# Redesigning a minibinder against a peptidase M15B domain-containing protein

The target is a peptidase M15B domain-containing protein from Actinomycetota.

Target sequence: MVASGRVVVAVVLLATTTASAWGADARGAQSGSGITTIEALTANAVIPSPPAALLPRATASSPASPPTSTQRTSRSLPRAEFRTDDGRTVVCSGLVPDIGTNGHVPDASMCDLWQAPYRDRADAVVTLTQLNDMYTARFGEPMCLTSGYRTLEEQAALRRRTPQLAAPVGLSNHGWGLAVDFCKETYTGARGAWLRANGPMFDWDNPAWARTGRGGPFEPWHWEYVPGVKALIAAGLE

Starting binder: PKYRLDLTVDPDDPNYFYFDSAEDLEAFLDMNFDLYEDFIEDEESWATMDDGEKKFLLGLRKVYESGDGVDNPRVRRLR

The two are predicted to dock like this:
Amino acid sequence: MVASGRVVVAVVLLATTTASAWGADARGAQSGSGITTIEALTANAVIPSPPAALLPRATASSPASPPTSTQRTSRSLPRAEFRTDDGRTVVCSGLVPDIGTNGHVPDASMCDLWQAPYRDRADAVVTLTQLNDMYTARFGEPMCLTSGYRTLEEQAALRRRTPQLAAPVGLSNHGWGLAVDFCKETYTGARGAWLRANGPMFDWDNPAWARTGRGGPFEPWHWEYVPGVKALIAAGLE
Amino acid sequence: PKYRLDLTVDPDDPNYFYFDSAEDLEAFLDMNFDLYEDFIEDEESWATMDDGEKKFLLGLRKVYESGDGVDNPRVRRLR
């Protein structure tokens, strides 16, 4: 039977561990755009700045929202500090010392997200956390996630369960820690409309290939950290 | 490809998707089954869609209104 179970399959996979549907990264790959690997790292790690850790001028933290991040201003790099839904405190530097390979991003380059057990590349987490703070201030609760970073093994398991829906192993931007999948309540209705209007100003977007279904599925839940993806494309890694 | 799915809304603007197997086509339909209603019938969501997204979603609605799975009249076996 395929009728009502269609969305449930995608949603269940997105809700449990890793469920980027079909062709989640169908084509972000290939091609040297304008950004080198150095520039990708520079966005978050390479450009040294003065010791910004002591810029208390922004001691007026962002409007607090439990369980949301406390945003800090920094002269060198954005960082995030927030409580997770399982009670941990995360401090994310945003630094990406090593981008790794698809499905093998080093822990040193990763940060947990506000919803266990999801995590992503540290630079992507900082900006997503800023977006999540605004979302939480608007709607009273954080954005809901069904997926984040996936290892090669996790992607392979997803591919075995849903071979027609999941990207081939090693070809999903979830494997770079640059993508999340949102729960349906986050990407539909007033919340989804807000997300589509506001996500891009924090460098997150529902990529074009996921919006029109051309050559791939329609995936309104699948959002990517755009600078990271562009840097991979420029480096020929995607 | 072995199957063509016809998402055409405007006859002057054909919109076809192609699949190598019935399983791929059914998975595509399964993934998108009830999403179009969430966007087409919600004014705030619809207002955020671009012309390509609107065309796709309207085409999906026509597909699902026509039938289920590979027996849908908008599906053509190519070989």

Every structure and binding outcome here is a prediction from a modeled interface, not a measurement.

## Step 1: N32V and F33E

In the binder's first helix, N32 grazes target F218 and F33 rests on target A3. Changing them to valine and glutamate gives a poorer predicted binder, so the starting design remains the current lead. The variant cannot be placed reliably on the target, which leaves the cause open.

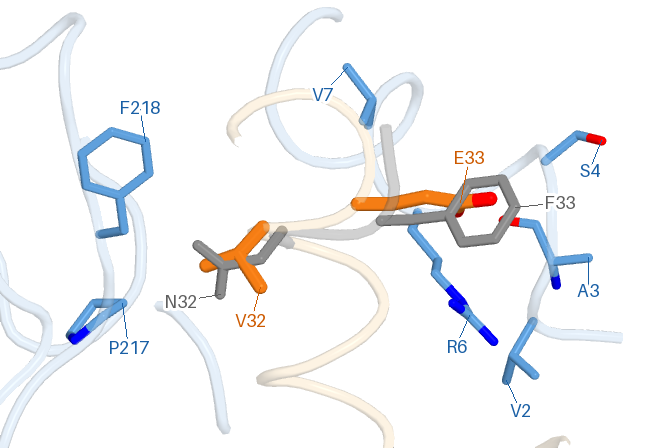
F33E and N32V overlaid on the earlier pose near target A3 and F218, with old side chains gray, new ones orange and target residues blue. Dashes in these pictures mark polar contacts in a single prediction; the description keeps to bonds found in a majority of the models.

## Step 2: D30W and F39W

Two helix 1 residues become tryptophan: D30, which brushes target V2, and F39, which sits among target Y187, T188, R196, F218 and P220. The result is a far poorer predicted binder and is dropped. No dependable pose emerges. Tryptophan may be too bulky for the F39 site, though either change could be responsible.

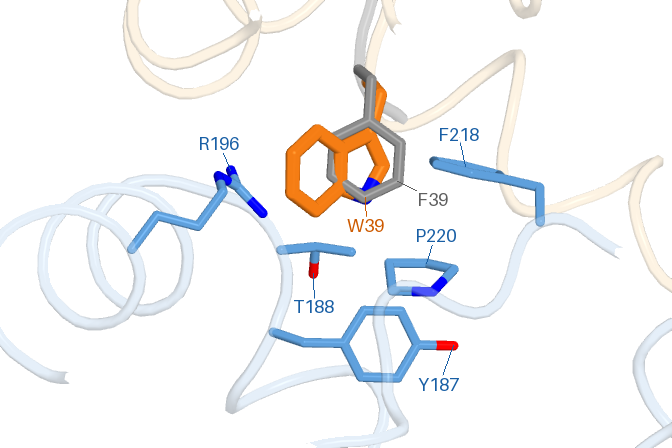
F39W overlaid on the earlier pose among target Y187, R196, F218 and P220.

## Step 3: D30K and S45W

D30, at the edge of target V2, now becomes lysine. Tryptophan replaces S45 in helix 2, which hydrogen-bonds to target R196 and the G189 backbone. Predicted binding is far poorer, and the lead stands. The variant's placement is uncertain, but a large ring probably cannot substitute for a small, closely bonded hydroxyl.

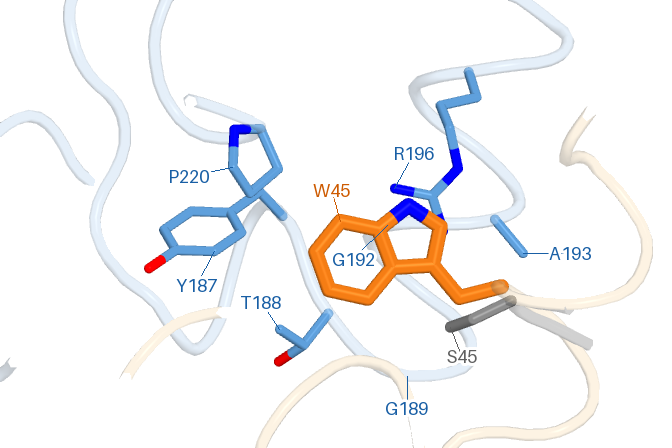
S45W overlaid on the earlier pose near target G189, A193 and R196.

## Step 4: L35V and R79N

Valine replaces L35 in helix 1, which lies against target Y187, F218 and W221. The terminal R79, without a lasting contact, becomes asparagine. This better predicted binder becomes the current lead.

In a shifted pose, V35 meets target K184 and Y187, while N79 stays free. Binder N32 settles on target F218, and binder D34 gains a backbone hydrogen bond to target K184. The shorter valine plausibly lets the helix reseat.

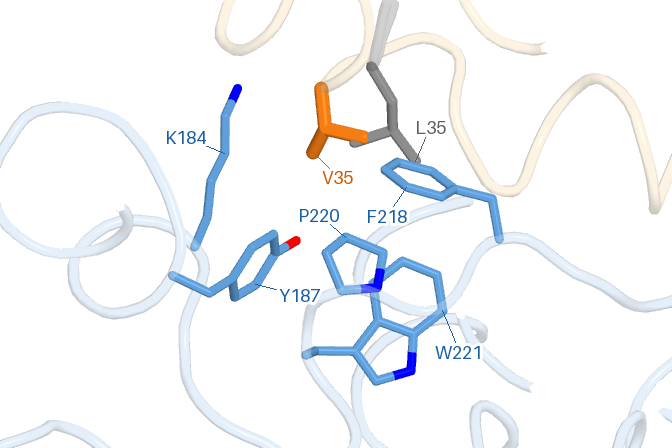
L35V beside target K184, Y187, F218 and W221.

## Step 5: F33Y, V35N and M49F

F33, now without a steady partner, becomes tyrosine, and V35, on target K184 and Y187, becomes asparagine. Phenylalanine replaces loop residue M49, which touches target R196 and F218. Together they make a far poorer predicted binder, and none is kept. There is no trustworthy pose, so a cost for burying polar N35 or crowding by F49 is only conjecture.

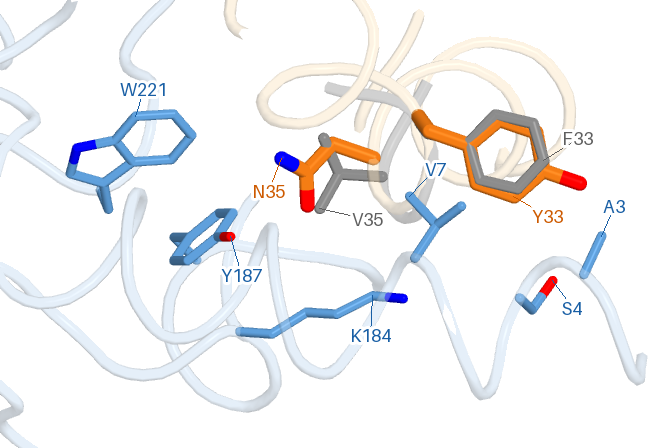
V35N and F33Y overlaid on the earlier pose near target A3, K184 and Y187.

## Step 6: E44D, T48S and M49L

In helix 2, E44 and T48 both touch target A193, and T48 also contacts and hydrogen-bonds to target R196. M49 leans on target R196 and F218. With aspartate, serine and leucine in their places, the design is a better predicted binder and takes the lead.

D44 lies on target G189 and A190, S48 keeps target A193, and L49 skims target F218. The pose moves, bringing binder D13, P14 and N15 into polar bonds with target R214 or G213, while binder M31 and N32 lose contacts. Shorter side chains may suit this glycine- and alanine-rich surface, but no single change can be credited.

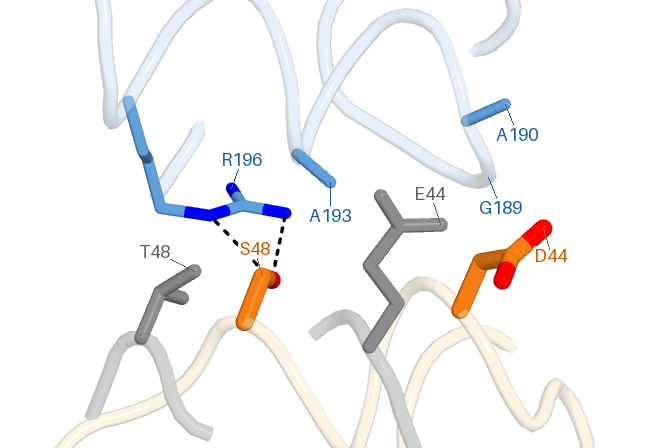
T48S and E44D beside target G189, A190, A193 and R196.

## Step 7: V35L and Y36K

V35, now against target F218, P220 and W221, returns to leucine. Its neighbor Y36, which has no stable target contact, becomes lysine. The pair is rejected as a far poorer predicted binder, with no reliable pose. Leucine was accommodated at the start, so it may fit the newer arrangement less well, or Y36 may support the binder's own fold.

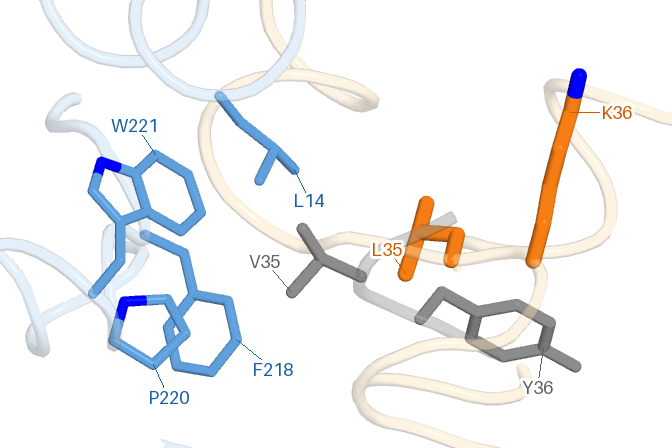
V35L and Y36K overlaid on the earlier pose near target F218, P220 and W221.

## Step 8: N32Q and E53L

N32, again only grazing target F218, lengthens to glutamine. Leucine replaces E53 in helix 3, which rests on target R211 and F218. A better predicted binder results, and both changes carry forward.

Q32 touches target P217 and F218 and hydrogen-bonds to the F218 backbone, while L53 keeps both of glutamate's partners. As the pose adjusts, binder F28 and M31 reach target P217 and M31 regains target W221, though binder L57 leaves F218. Glutamine's reach and leucine's nonpolar surface may both help.

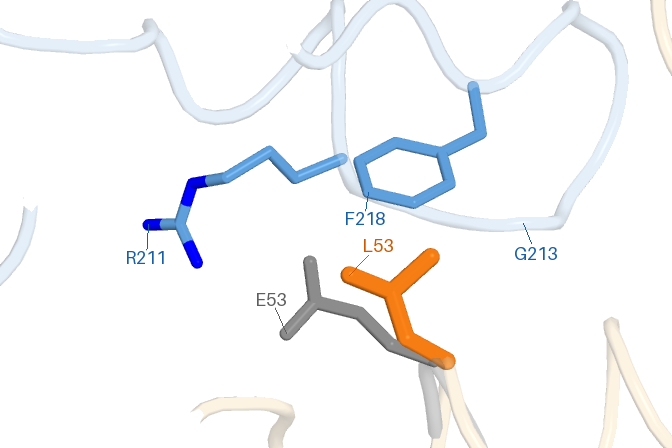
E53L near target R211 and F218, with the old binder overlaid on the new pose.

## Step 9: E23L and F56M

E23 in helix 1, lightly touching target Q164, becomes leucine. F56 in helix 3, on target G213 and F218, becomes methionine. The variant is a comparable predicted binder, so the current lead stays. L23 still only brushes target Q164. M56 loses target F218 but binder L57 regains it, perhaps compensating.

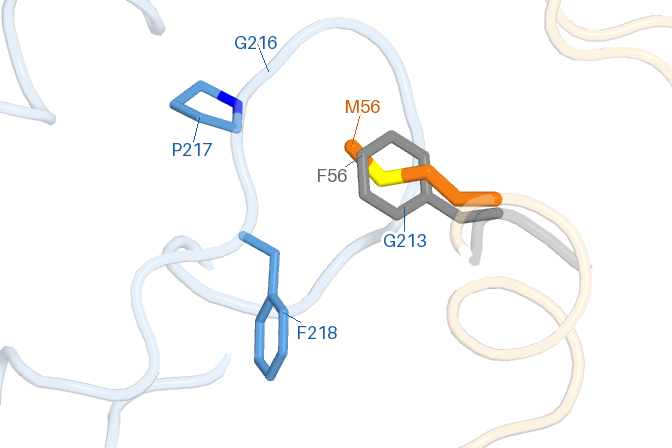
F56M near target G213 and F218, with the old binder overlaid on the new pose.

## Step 10: A27L and D44N

Leucine replaces A27, which faces target L165 from helix 1, and asparagine replaces D44, on target G189 and A190. This is a poorer predicted binder and is set aside. L27 keeps target L165, but the pose shifts and N44 only skims its target patch. Either the added bulk or the lost charge could have loosened the fit.

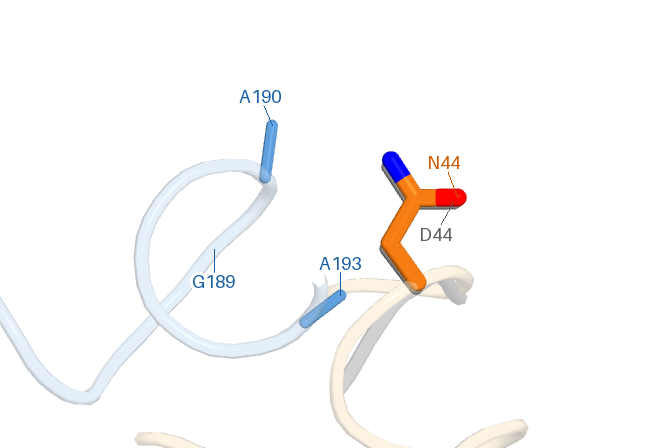
D44N near target G189, A190 and A193, with the old binder overlaid on the new pose.

## Step 11: E23Q and L53M

E23, grazing target Q164, becomes glutamine, and L53, against target R211 and F218, becomes methionine. Predicted binding is poorer, leaving the lead unchanged. Q23 has no steady contact, and M53 retains both partners. Other contacts rearrange, with binder F39 losing target R196, but they do not clearly explain the decline.

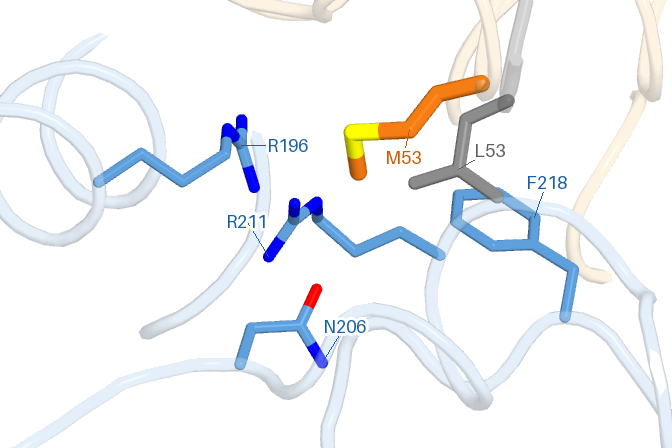
L53M near target R196, R211 and F218, with the old binder overlaid on the new pose.

## Step 12: F39Y and L53Q

F39 gains a hydroxyl amid target Y187, T188, R196, F218 and P220, while L53, on target R211 and F218, becomes glutamine. The design is a far poorer predicted binder and is discarded.

Y39 hydrogen-bonds to target R196 and the Y187 backbone, yet both new residues lose target F218. The added polar bonds apparently fail to repay the lost nonpolar packing.

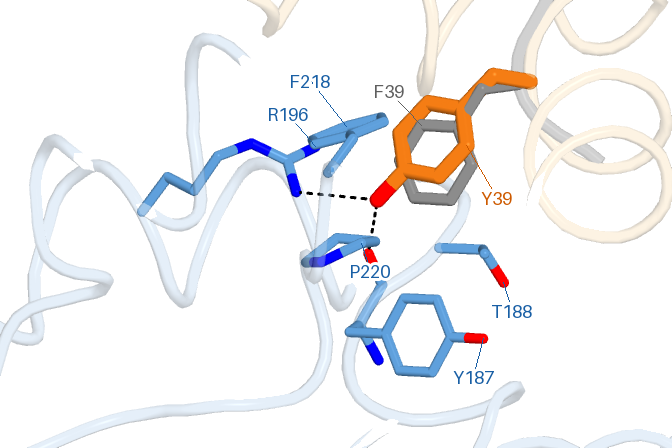
F39Y among target Y187, R196 and F218, with the old binder overlaid on the new pose.

## Step 13: N15F and D34L

Phenylalanine replaces loop residue N15, which touches target R214 and hydrogen-bonds to the G213 backbone. D34 in helix 1, now without a steady partner, becomes leucine. The combination is a better predicted binder and the new lead.

Neither new side chain holds a lasting target contact. In the shifted pose, binder F56 gains target T212, while binder D13 and P14 lose their bonds to target R214. Those bonds seem dispensable, but the contacts do not account for the gain.

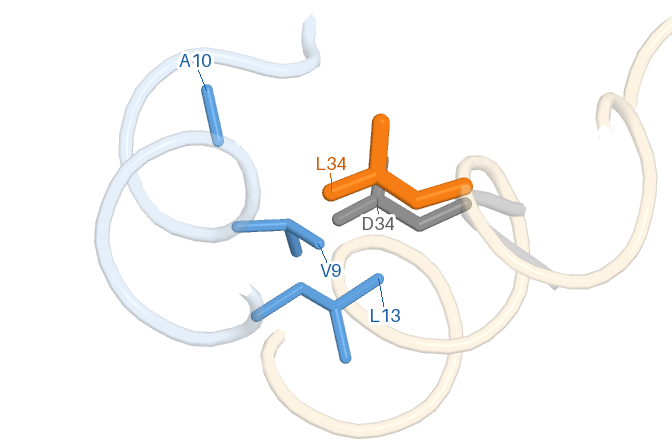
D34L with target V9, A10 and L13, the old binder overlaid on the new pose.

## Step 14: D24H and F56L

D24 in helix 1, just reaching target Q164, becomes histidine, and F56, on target T212 and F218, becomes leucine. They yield a poorer predicted binder, so the current lead holds. H24 rests on target Q164 and L56 on target A210 and F218, while binder Q32 stops packing against F218. That loss may matter, though the two changes cannot be separated.

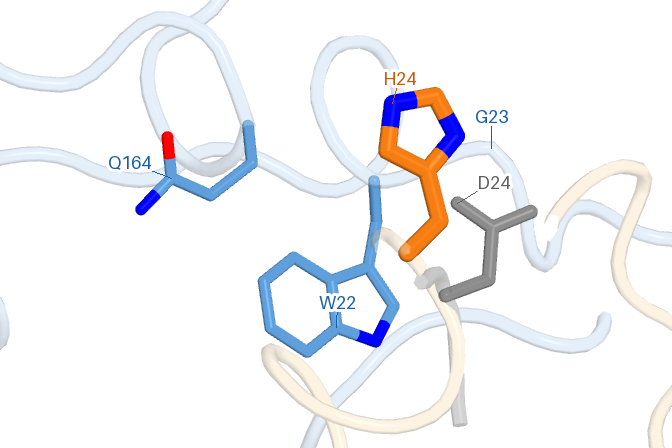
D24H beside target W22, G23 and Q164.

## Step 15: L53E and Y64E

Two helix 3 residues become glutamate: L53, on target R211 and F218, and Y64, on target R6. The variant is a far poorer predicted binder and is not kept. E53 touches only target R211, E64 loses its contact, and neither forms a salt bridge. Giving up packing without gaining a charge pair is the likely cost.

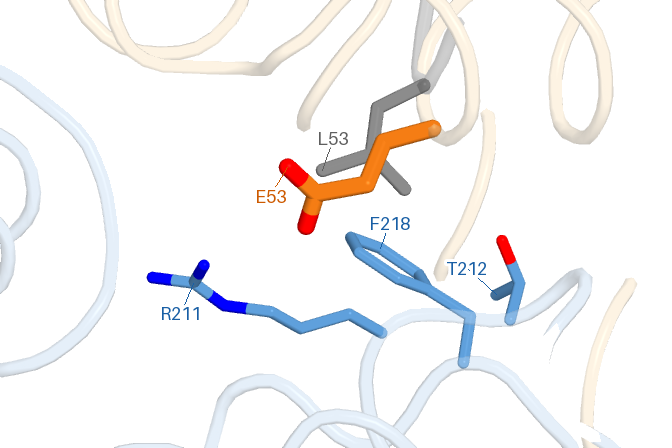
L53E beside target R211, T212 and F218.

## The final design

The best design comes from step 13 and is a far better predicted binder than the start, with a confidently modeled interface. It carries N15F, N32Q, D34L, L35V, E44D, T48S, M49L, E53L and R79N.

Final binder: PKYRLDLTVDPDDPFYFYFDSAEDLEAFLDMQFLVYEDFIEDEDSWASLDDGLKKFLLGLRKVYESGDGVDNPRVRRLN

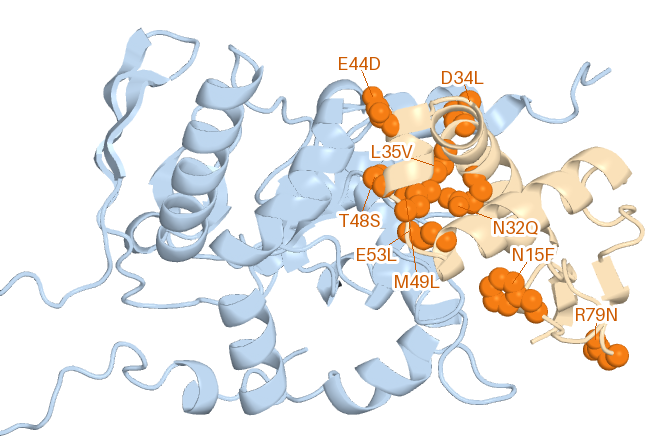
The final complex, with the target pale blue, the binder pale orange and side chains that differ from the start as orange spheres.

## What this target wants

The predictions favor a largely nonpolar cover for target P217, F218, P220 and W221. The binder supplies it with phenylalanine at 39, compact valine at 35 and leucine at 53, supported by F28, M31, L49 and F56. Methionine appears tolerable at 56, and glutamine at 32 reaches the target backbone.

Against target G189, A190 and A193, the models favor the binder's short polar D44, S45 and S48, the last also bonding to target R196. Binder D38 and D50 add salt bridges to target K184 and R211.

The predictions argue against larger or more polar rings at binder position 39, bulk at 45, asparagine at 35 and polar residues at 53, although each was tested alongside other changes. They also suggest avoiding new hydrogen bonds or charges that come at the expense of packing around target F218.